The binder covers a mostly helical surface of a DUF4826 domain-containing protein from Ferrimonas. A helix and a neighbouring loop present a patch of methionine, leucine and proline side chains, bordered by polar and charged residues. The binder is a nanobody (VHH). All structures here are computed models, and all binding outcomes are predictions drawn from them rather than measurements.

Target sequence: MTEQANVEQQQAAWVREQFQKANKFMAEKGILPGKVIMKESRHLAPMIAIWKIEENGPRKRRYWVLSGDLPTDMVAESAAPNARELVRHFSLSWQMKAENLLQSQDPTQQQMARLLINRAEGLGQMHRDDRIWGDMPMVS

Starting nanobody: QVQLVESGGALVQPGGSLRLSCAASGFLSSFLLIRWYRQAPGKEREWVAGMVVLTGTTSYEDSVKGRFTISRDDARNTVYLQMNSLKPEDTAVYYCNVYLDGDYWGQGTQVTVSS

Modelled complex:
Amino acid sequence: MTEQANVEQQQAAWVREQFQKANKFMAEKGILPGKVIMKESRHLAPMIAIWKIEENGPRKRRYWVLSGDLPTDMVAESAAPNARELVRHFSLSWQMKAENLLQSQDPTQQQMARLLINRAEGLGQMHRDDRIWGDMPMVS
Amino acid sequence: QVQLVESGGALVQPGGSLRLSCAASGFLSSFLLIRWYRQAPGKEREWVAGMVVLTGTTSYEDSVKGRFTISRDDARNTVYLQMNSLKPEDTAVYYCNVYLDGDYWGQGTQVTVSS
């Protein structure tokens, strides 16, 4: 296999792994995962996967799920209008959570706070980088 | 529903070893923190050990460093505390804690170290 084919295979496997992780996270929150809104989902292997997933239930509510080299998290569809703004949402949310965790004398909470700060800064940089979000979808 | 169930507490002689388990049902693959606390008779509950799940970074209270090891089994959704070289002052009720969107606690398991 060529080096490029190996990279593509690894990225596809990583994306599949993130999809399984997102579904498991929803299920453990008591939300039965249904269909993925692929048009609004975004993946940047191996760092971040953003899924818009509709629940399999009578309300058919939709959720954003974020996973990757960062804590898995989920919010209602209304928290952001698209994947780019979702990244900004979690960047801000995690900065606030980190501030609260830094109040603790528990060393593990302080370590988590430092992790959240680092990952939130990365998300903020991604949000501001137009090259990542150059999304002008082709309309046929 | 998330539920934590601890087991493995026992009576053990000084110098002995014991392995505590904490089984999580409804368990999320993305726990943020896993921790063990203990409460000795007449004392406040104290933090013993913790792990940041994403990075695997562990931390321990000074009196247990080198003797206790926190770990988890990803496949079984189980948190462990391996306790070696046990001393009478390790006698306590041991509590499992996980942090996700808040703190979740187990019921506790009694560890008694006595001759």
């Amino acid at each position: 296999m060529t080096e490029q084919a190996n990279v593509e295979q690894q990225q596809a496997a990583w994306v599949r792994e993130q999809f399984q992780k997102a579904n498991k996270f929803m299920a453990e929150k008591g939300i039965l995962p249904g269909k993925v809104i692929m048009k609004e989902s975004r993946h940047l292997a191996p760092m971040i996967a953003i899924w818009k997933i509709e629940e399999n239930g009578p309300r058919k509510r939709r959720y954003w799920v974020l996973s990757g080299d960062l804590p898995t998290d989920m919010v209602a569809e209304s928290a952001a209008p698209n994947a780019r703004e979702l990244v900004r949402h979690f960047s801000l949310s995690w900065q606030m959570k980190a501030e609260n965790l830094l109040q603790s004398q528990d060393p593990t909470q302080q370590q988590m706070a430092r992790l959240l700060i680092n990952r939130a800064e990365g998300l903020g940089q991604m949000h501001r980088d137009d090259r990542i979000w150059g999304d002008m979808p082709m309309v046929s | 529903q998330v539920q934590l169930v601890e087991s493995g507490g026992a009576l053990v002689q000084p110098g002995g070893s014991l392995r505590l388990s904490c089984a999580a049902s409804g368990f999320l693959s993305s726990f943020l923190l896993i921790r063990w606390y203990r409460q000795a008779p007449g004392k406040e509950r104290e933090w013993v050990a913790g792990m940041v799940v994403l990075t695997g970074t562990t931390s321990y209270e000074d009196s247990v460093k080198g003797r206790f090891t926190i770990s988890r089994d990803d496949a079984r959704n189980t948190v462990y505390l391996q306790m070696n070289s046990l001393k009478p002052e390790d006698t306590a009720v041991y509590y499992c804690n996980v942090y996700l969107d808040g703190d979740y606690w187990g019921q506790g398991t009694q560890v008694t170290v006595s001759s």

Numbering runs sequentially along each chain, with no antibody scheme applied. In the starting model, the nanobody's CDR1 and CDR2 loops lie across target L70, P71, M112 and L115. Binder R35 and Y37 engage target D106, while D101 in CDR3 pairs with target K29. Each mutant is made from the best design so far and compared with it.

The first mutant, L33T, changes a CDR1 leucine that rests against target T108, Q109 and M112. It is predicted to diminish binding. The mutant cannot be placed on the target with confidence, so its contacts are unknown. Threonine is shorter and more polar than leucine, and probably covers this stretch of helix less well.

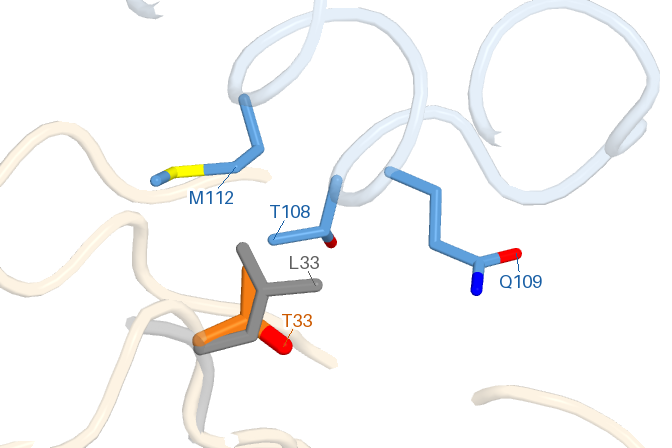
L33T laid onto the earlier pose, with the old side chain in gray, the new one in orange and target T108, Q109 and M112 in blue. These views use one predicted model apiece and draw its polar contacts as dashes; only those that persist from model to model count as bonds in the text.

G50Q adds a side chain in CDR2, where glycine only grazes target T108. The replacement is predicted to diminish binding, and no reliable pose emerges. A glycine with little contact may look like spare room, but the space here could be too tight for glutamine.

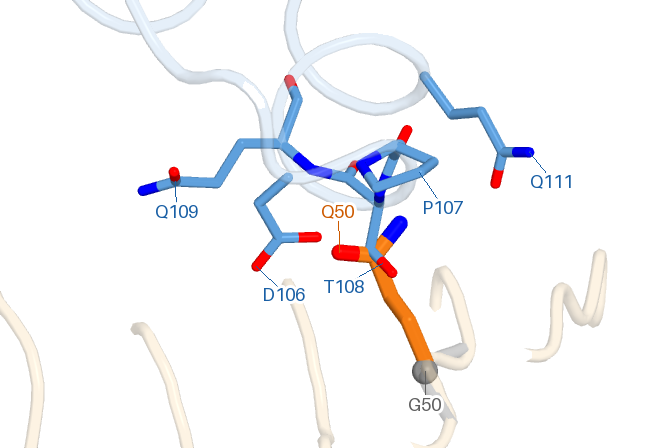
G50Q superimposed on the earlier pose, beside target D106, P107, T108, Q109 and Q111.

In CDR3, Y99V replaces a tyrosine that has no consistent contact with the target. Valine here is predicted to diminish binding. The mutant's placement is uncertain, and the starting contacts do not explain the loss. One possibility is that the ring supports the shape of the nanobody's own loops.

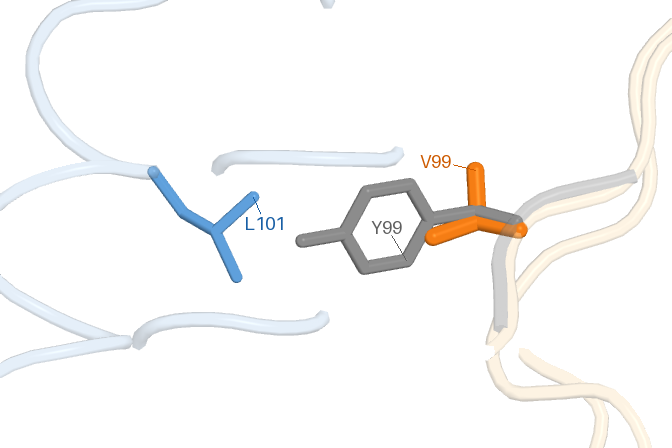
Y99V overlaid on the earlier pose, with target L101.

L32R puts arginine in place of a CDR1 leucine that nestles against target P71 and M112. The prediction is diminished binding, with no dependable model of the complex. Those partners are nonpolar, so they would probably offer little compensation for taking a charged group out of water.

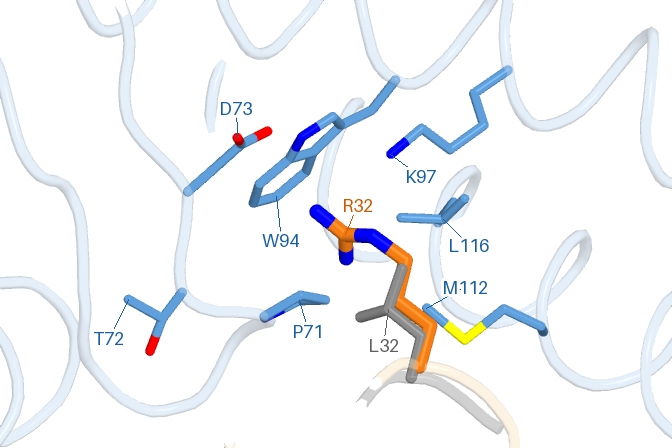
L32R laid onto the earlier pose, among target residues including P71, D73, K97 and M112.

L32D brings a short, negative side chain to the same leucine site against target P71 and M112. This too is predicted to diminish binding, and the pose is unresolved. Since charges of both signs fare worse, the likely common cause is the loss of hydrophobic packing. L32 stays.

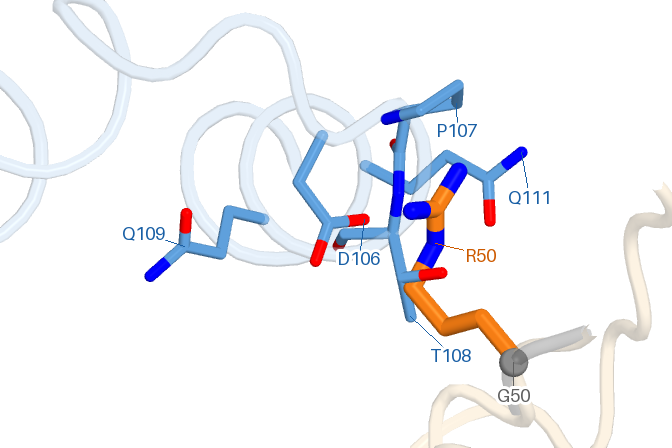
L32D superimposed on the earlier pose, with target P71, K97 and M112.

G50R returns to the CDR2 glycine that brushes target T108. Arginine is predicted to diminish binding. Although target D106 is nearby as a possible charge partner, there is no trustworthy pose to show such a pairing, and the long side chain may simply not fit.

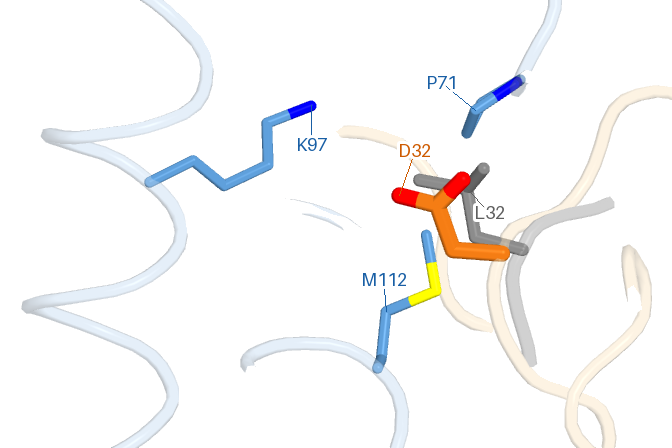
G50R overlaid on the earlier pose, near target D106, P107, T108, Q109 and Q111.

With G50H, a compact ring replaces that glycine and its faint contact with target T108. Binding is again predicted to diminish, and the contacts cannot be assigned. Glutamine, arginine and histidine differ chemically but all add considerable bulk, which suggests that position 50 needs to remain small.

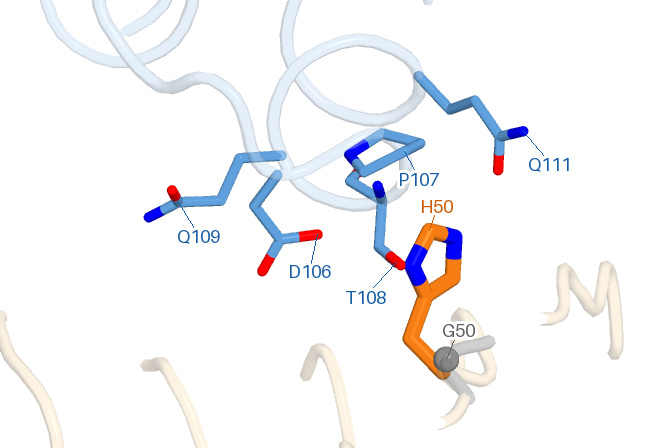
G50H laid onto the earlier pose, next to target D106, P107, T108, Q109 and Q111.

L54Y exchanges a CDR2 leucine, in contact with target L70 and L115, for tyrosine. The replacement is predicted to diminish binding. No convincing pose is found, and this mutant alone cannot distinguish a cost of the larger ring from a cost of its polar hydroxyl.

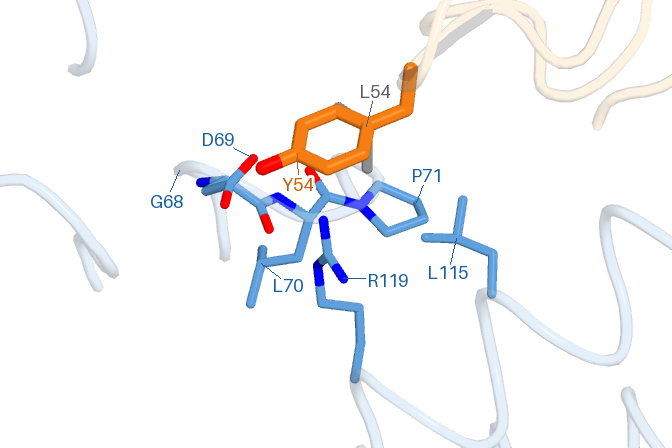
L54Y superimposed on the earlier pose, with the target's G68 to P71 loop, L115 and R119.

L28I moves the branch point of a CDR1 leucine that leans on target E28 and also forms a backbone hydrogen bond with it. This replacement is predicted to diminish binding, leaving the starting nanobody as the best design so far. The new contacts are uncertain, but branching closer to the main chain may disturb the loop shape that supports the hydrogen bond.

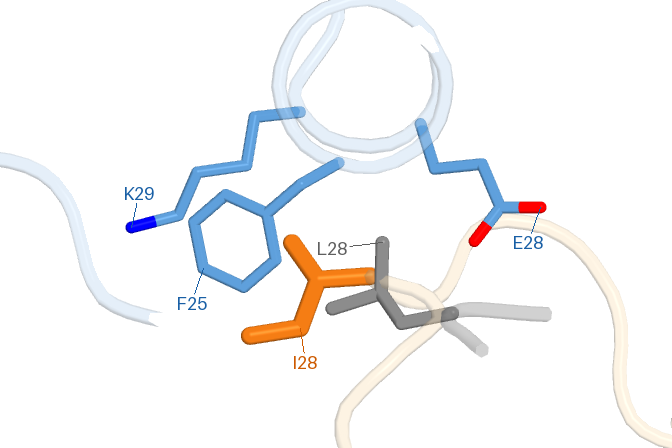
L28I with target F25, E28 and K29.

L54F places phenylalanine at the CDR2 site where leucine meets target L70 and L115. It is predicted to boost binding, and the mutant becomes the best design so far. The ring keeps leucine's partners and also reaches target D69 and P71, apparently covering more of the loop. Tyrosine differs only by a hydroxyl, so its poorer result probably reflects the polarity or extra length of that group.

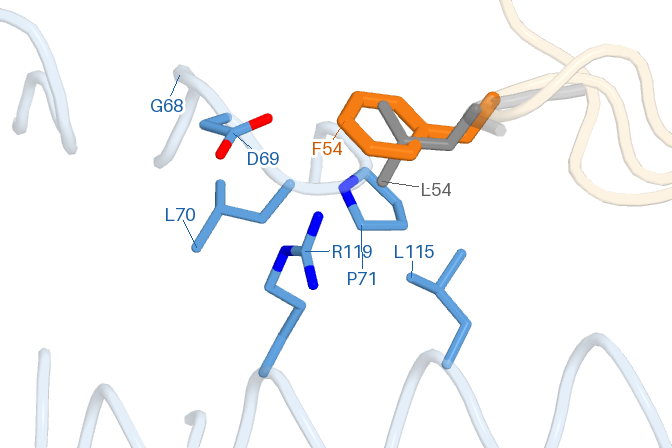
L54F beside the target's G68 to P71 loop, L115 and R119.

On the L54F background, V52L lengthens a CDR2 valine that sits against target Q111 and M112. The replacement is predicted to diminish binding sharply, and the nanobody no longer has a well-defined position. Both side chains are hydrophobic, so shape is the likely problem: leucine may hold the surrounding residues away from the helix.

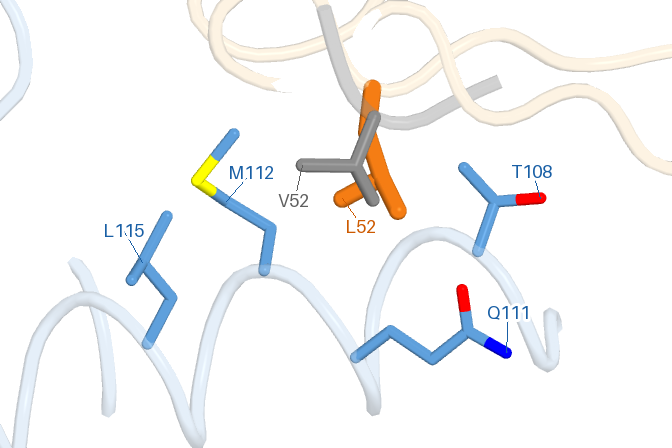
V52L with target T108, Q111, M112 and L115.

L33I swaps the CDR1 leucine on target T108, Q109 and M112 for its isomer. Isoleucine is predicted to boost binding, making L33I/L54F the best design so far. It touches the same target residues, so the contacts alone do not explain the gain, though a closer fit is plausible. Threonine branches at the same carbon yet fares worse than leucine, suggesting that nonpolar volume is needed along with the shape.

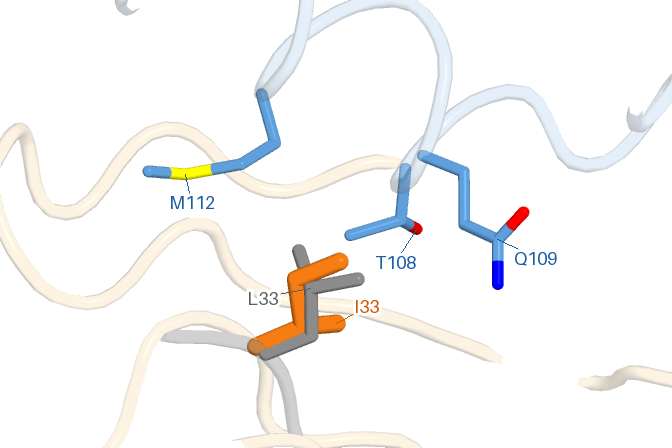
L33I against target T108, Q109 and M112.

I33H replaces that isoleucine, with its contacts to target T108, Q109 and M112, by histidine. Binding is predicted to diminish greatly, and no credible pose is obtained. A flat, polar ring probably matches this surface poorly, consistent with a preference for an aliphatic side chain of leucine's size. I33 is retained.

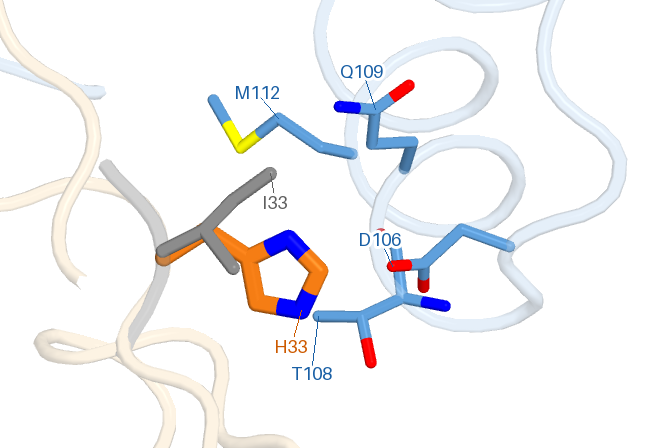
I33H overlaid on the earlier pose, with target D106, T108, Q109 and M112.

L100D introduces a negative charge in CDR3, where leucine lies against target F25. The replacement is predicted to boost binding. D100 forms a salt bridge with target K29 and a backbone hydrogen bond with target K97. Elsewhere, binder S29 gains a hydrogen bond to target E28, while binder F27 loses contact with target K24. With lysines close by, the new polar interactions appear to outweigh the lost packing. L33I/L54F/L100D is carried forward.

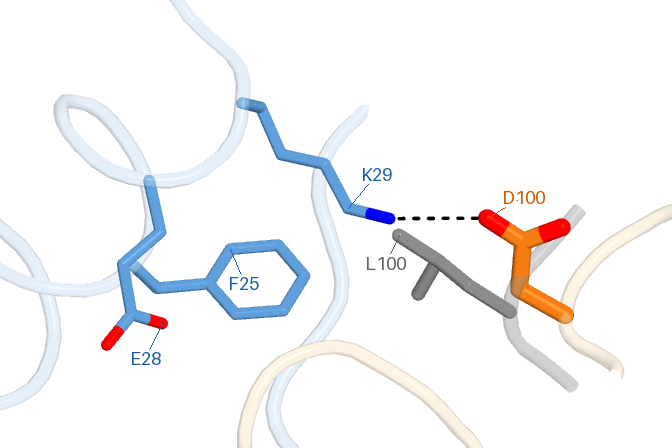
L100D with target F25, E28 and K29.

R35Q removes the charge from a CDR1 arginine that forms a salt bridge with target D106 and presses against both D106 and T108. A large change is predicted, with binding much diminished. The nanobody adopts a different pose, in which Q35 hydrogen-bonds to target N56. This suggests that the arginine helps fix the binder's orientation in a way that the shorter, neutral glutamine cannot.

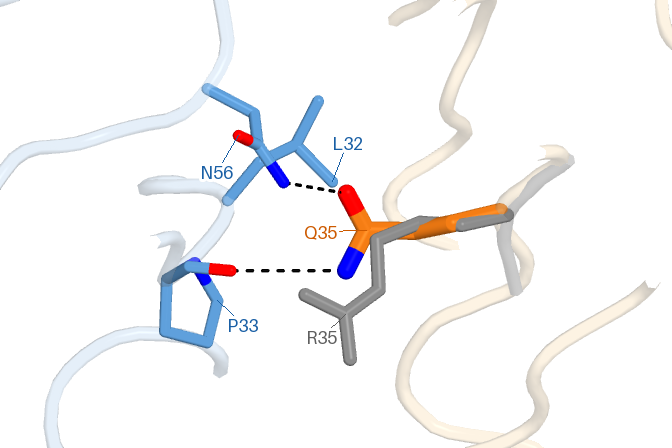
R35Q with the old binder laid onto the new pose, showing the target's L32, P33 and N56.

S29P replaces a CDR1 serine that hydrogen-bonds to target K24 and E28. Proline is predicted to leave binding about the same, and it is not carried forward. P29 only skims target K29, and the surrounding contacts rearrange. Binder F27 now touches target G30, binder S30 hydrogen-bonds to target D73, and binder F31 meets target P71. In exchange, the binder loses the packing of L32 on target M112, the hydrogen bond from W47 to target T108, and the salt bridge from D100 to target K29. The gains and losses seem roughly to cancel.

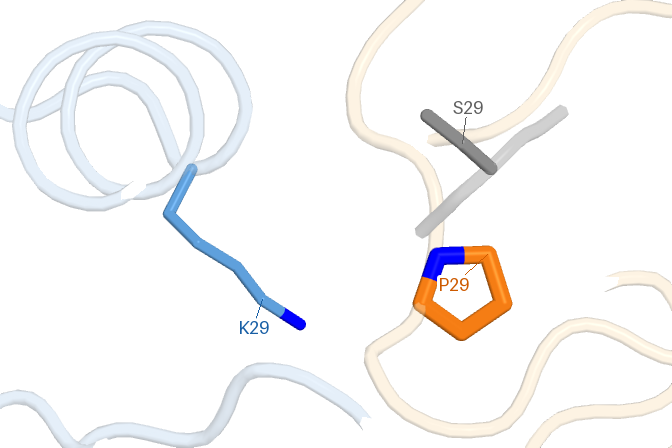
S29P with the old binder laid onto the new pose, showing target K29.

S29R puts arginine at the same serine, the hydrogen-bond partner of target K24 and E28. It is predicted to diminish binding. The new positive charge lands close to target K29, and binder W47 loses its hydrogen bond to target T108. Repulsion from the lysine is a likely contributor, since uncharged proline also gives up the serine's bonds without a clear net cost.

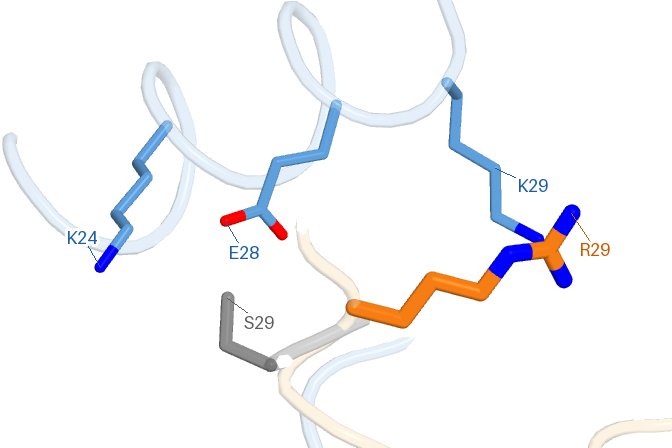
S29R near target K24, E28 and K29.

The best design overall is L33I/L54F/L100D. Together, these replacements are predicted to boost binding greatly over the starting nanobody, and the interface is modelled with confidence.

Final nanobody: QVQLVESGGALVQPGGSLRLSCAASGFLSSFLIIRWYRQAPGKEREWVAGMVVFTGTTSYEDSVKGRFTISRDDARNTVYLQMNSLKPEDTAVYYCNVYDDGDYWGQGTQVTVSS

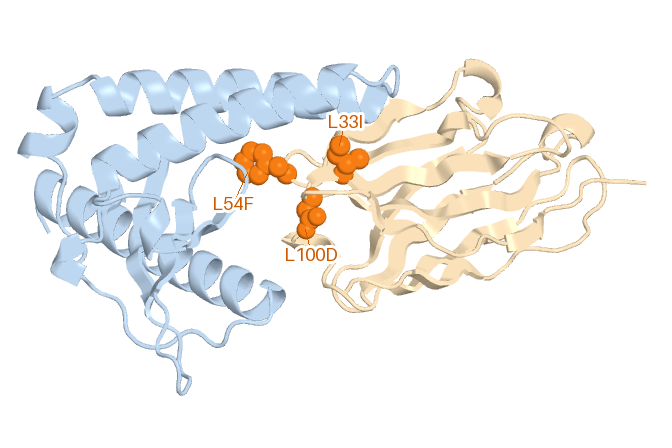
The whole final complex, with the target in pale blue, the binder in pale orange and the side chains changed by L33I/L54F/L100D as orange spheres.

The predictions favor a closely fitted hydrophobic centre over target M112 and L115 and the loop bearing L70 and P71. On the binder, this means leucine at 32, isoleucine at 33, the compact valine at 52 and phenylalanine at 54, with T55 alongside and glycine kept at 50. Small differences matter in this region, as a moved methyl group or an added hydroxyl changes the predicted outcome.

Around that centre, the models favor complementary charges and hydrogen bonds. Binder R35 appears to anchor the pose at target D106, accompanied by framework residues Y37 and W47. Acidic CDR3 residues suit the target's lysines: in the final model, D100 pairs with target K29 and D101 with target K97, while the neighbouring Y99 rests on target L101. Binder position 29 accepts serine or proline, with different contacts for each.

The replacements to avoid, on these predictions, are a charge at binder position 32, polar residues at 33, bulk at 50, leucine at 52, tyrosine at 54 and a positive charge at 29. Binder L28, R35 and Y99 are best kept, although each is compared with only a single alternative.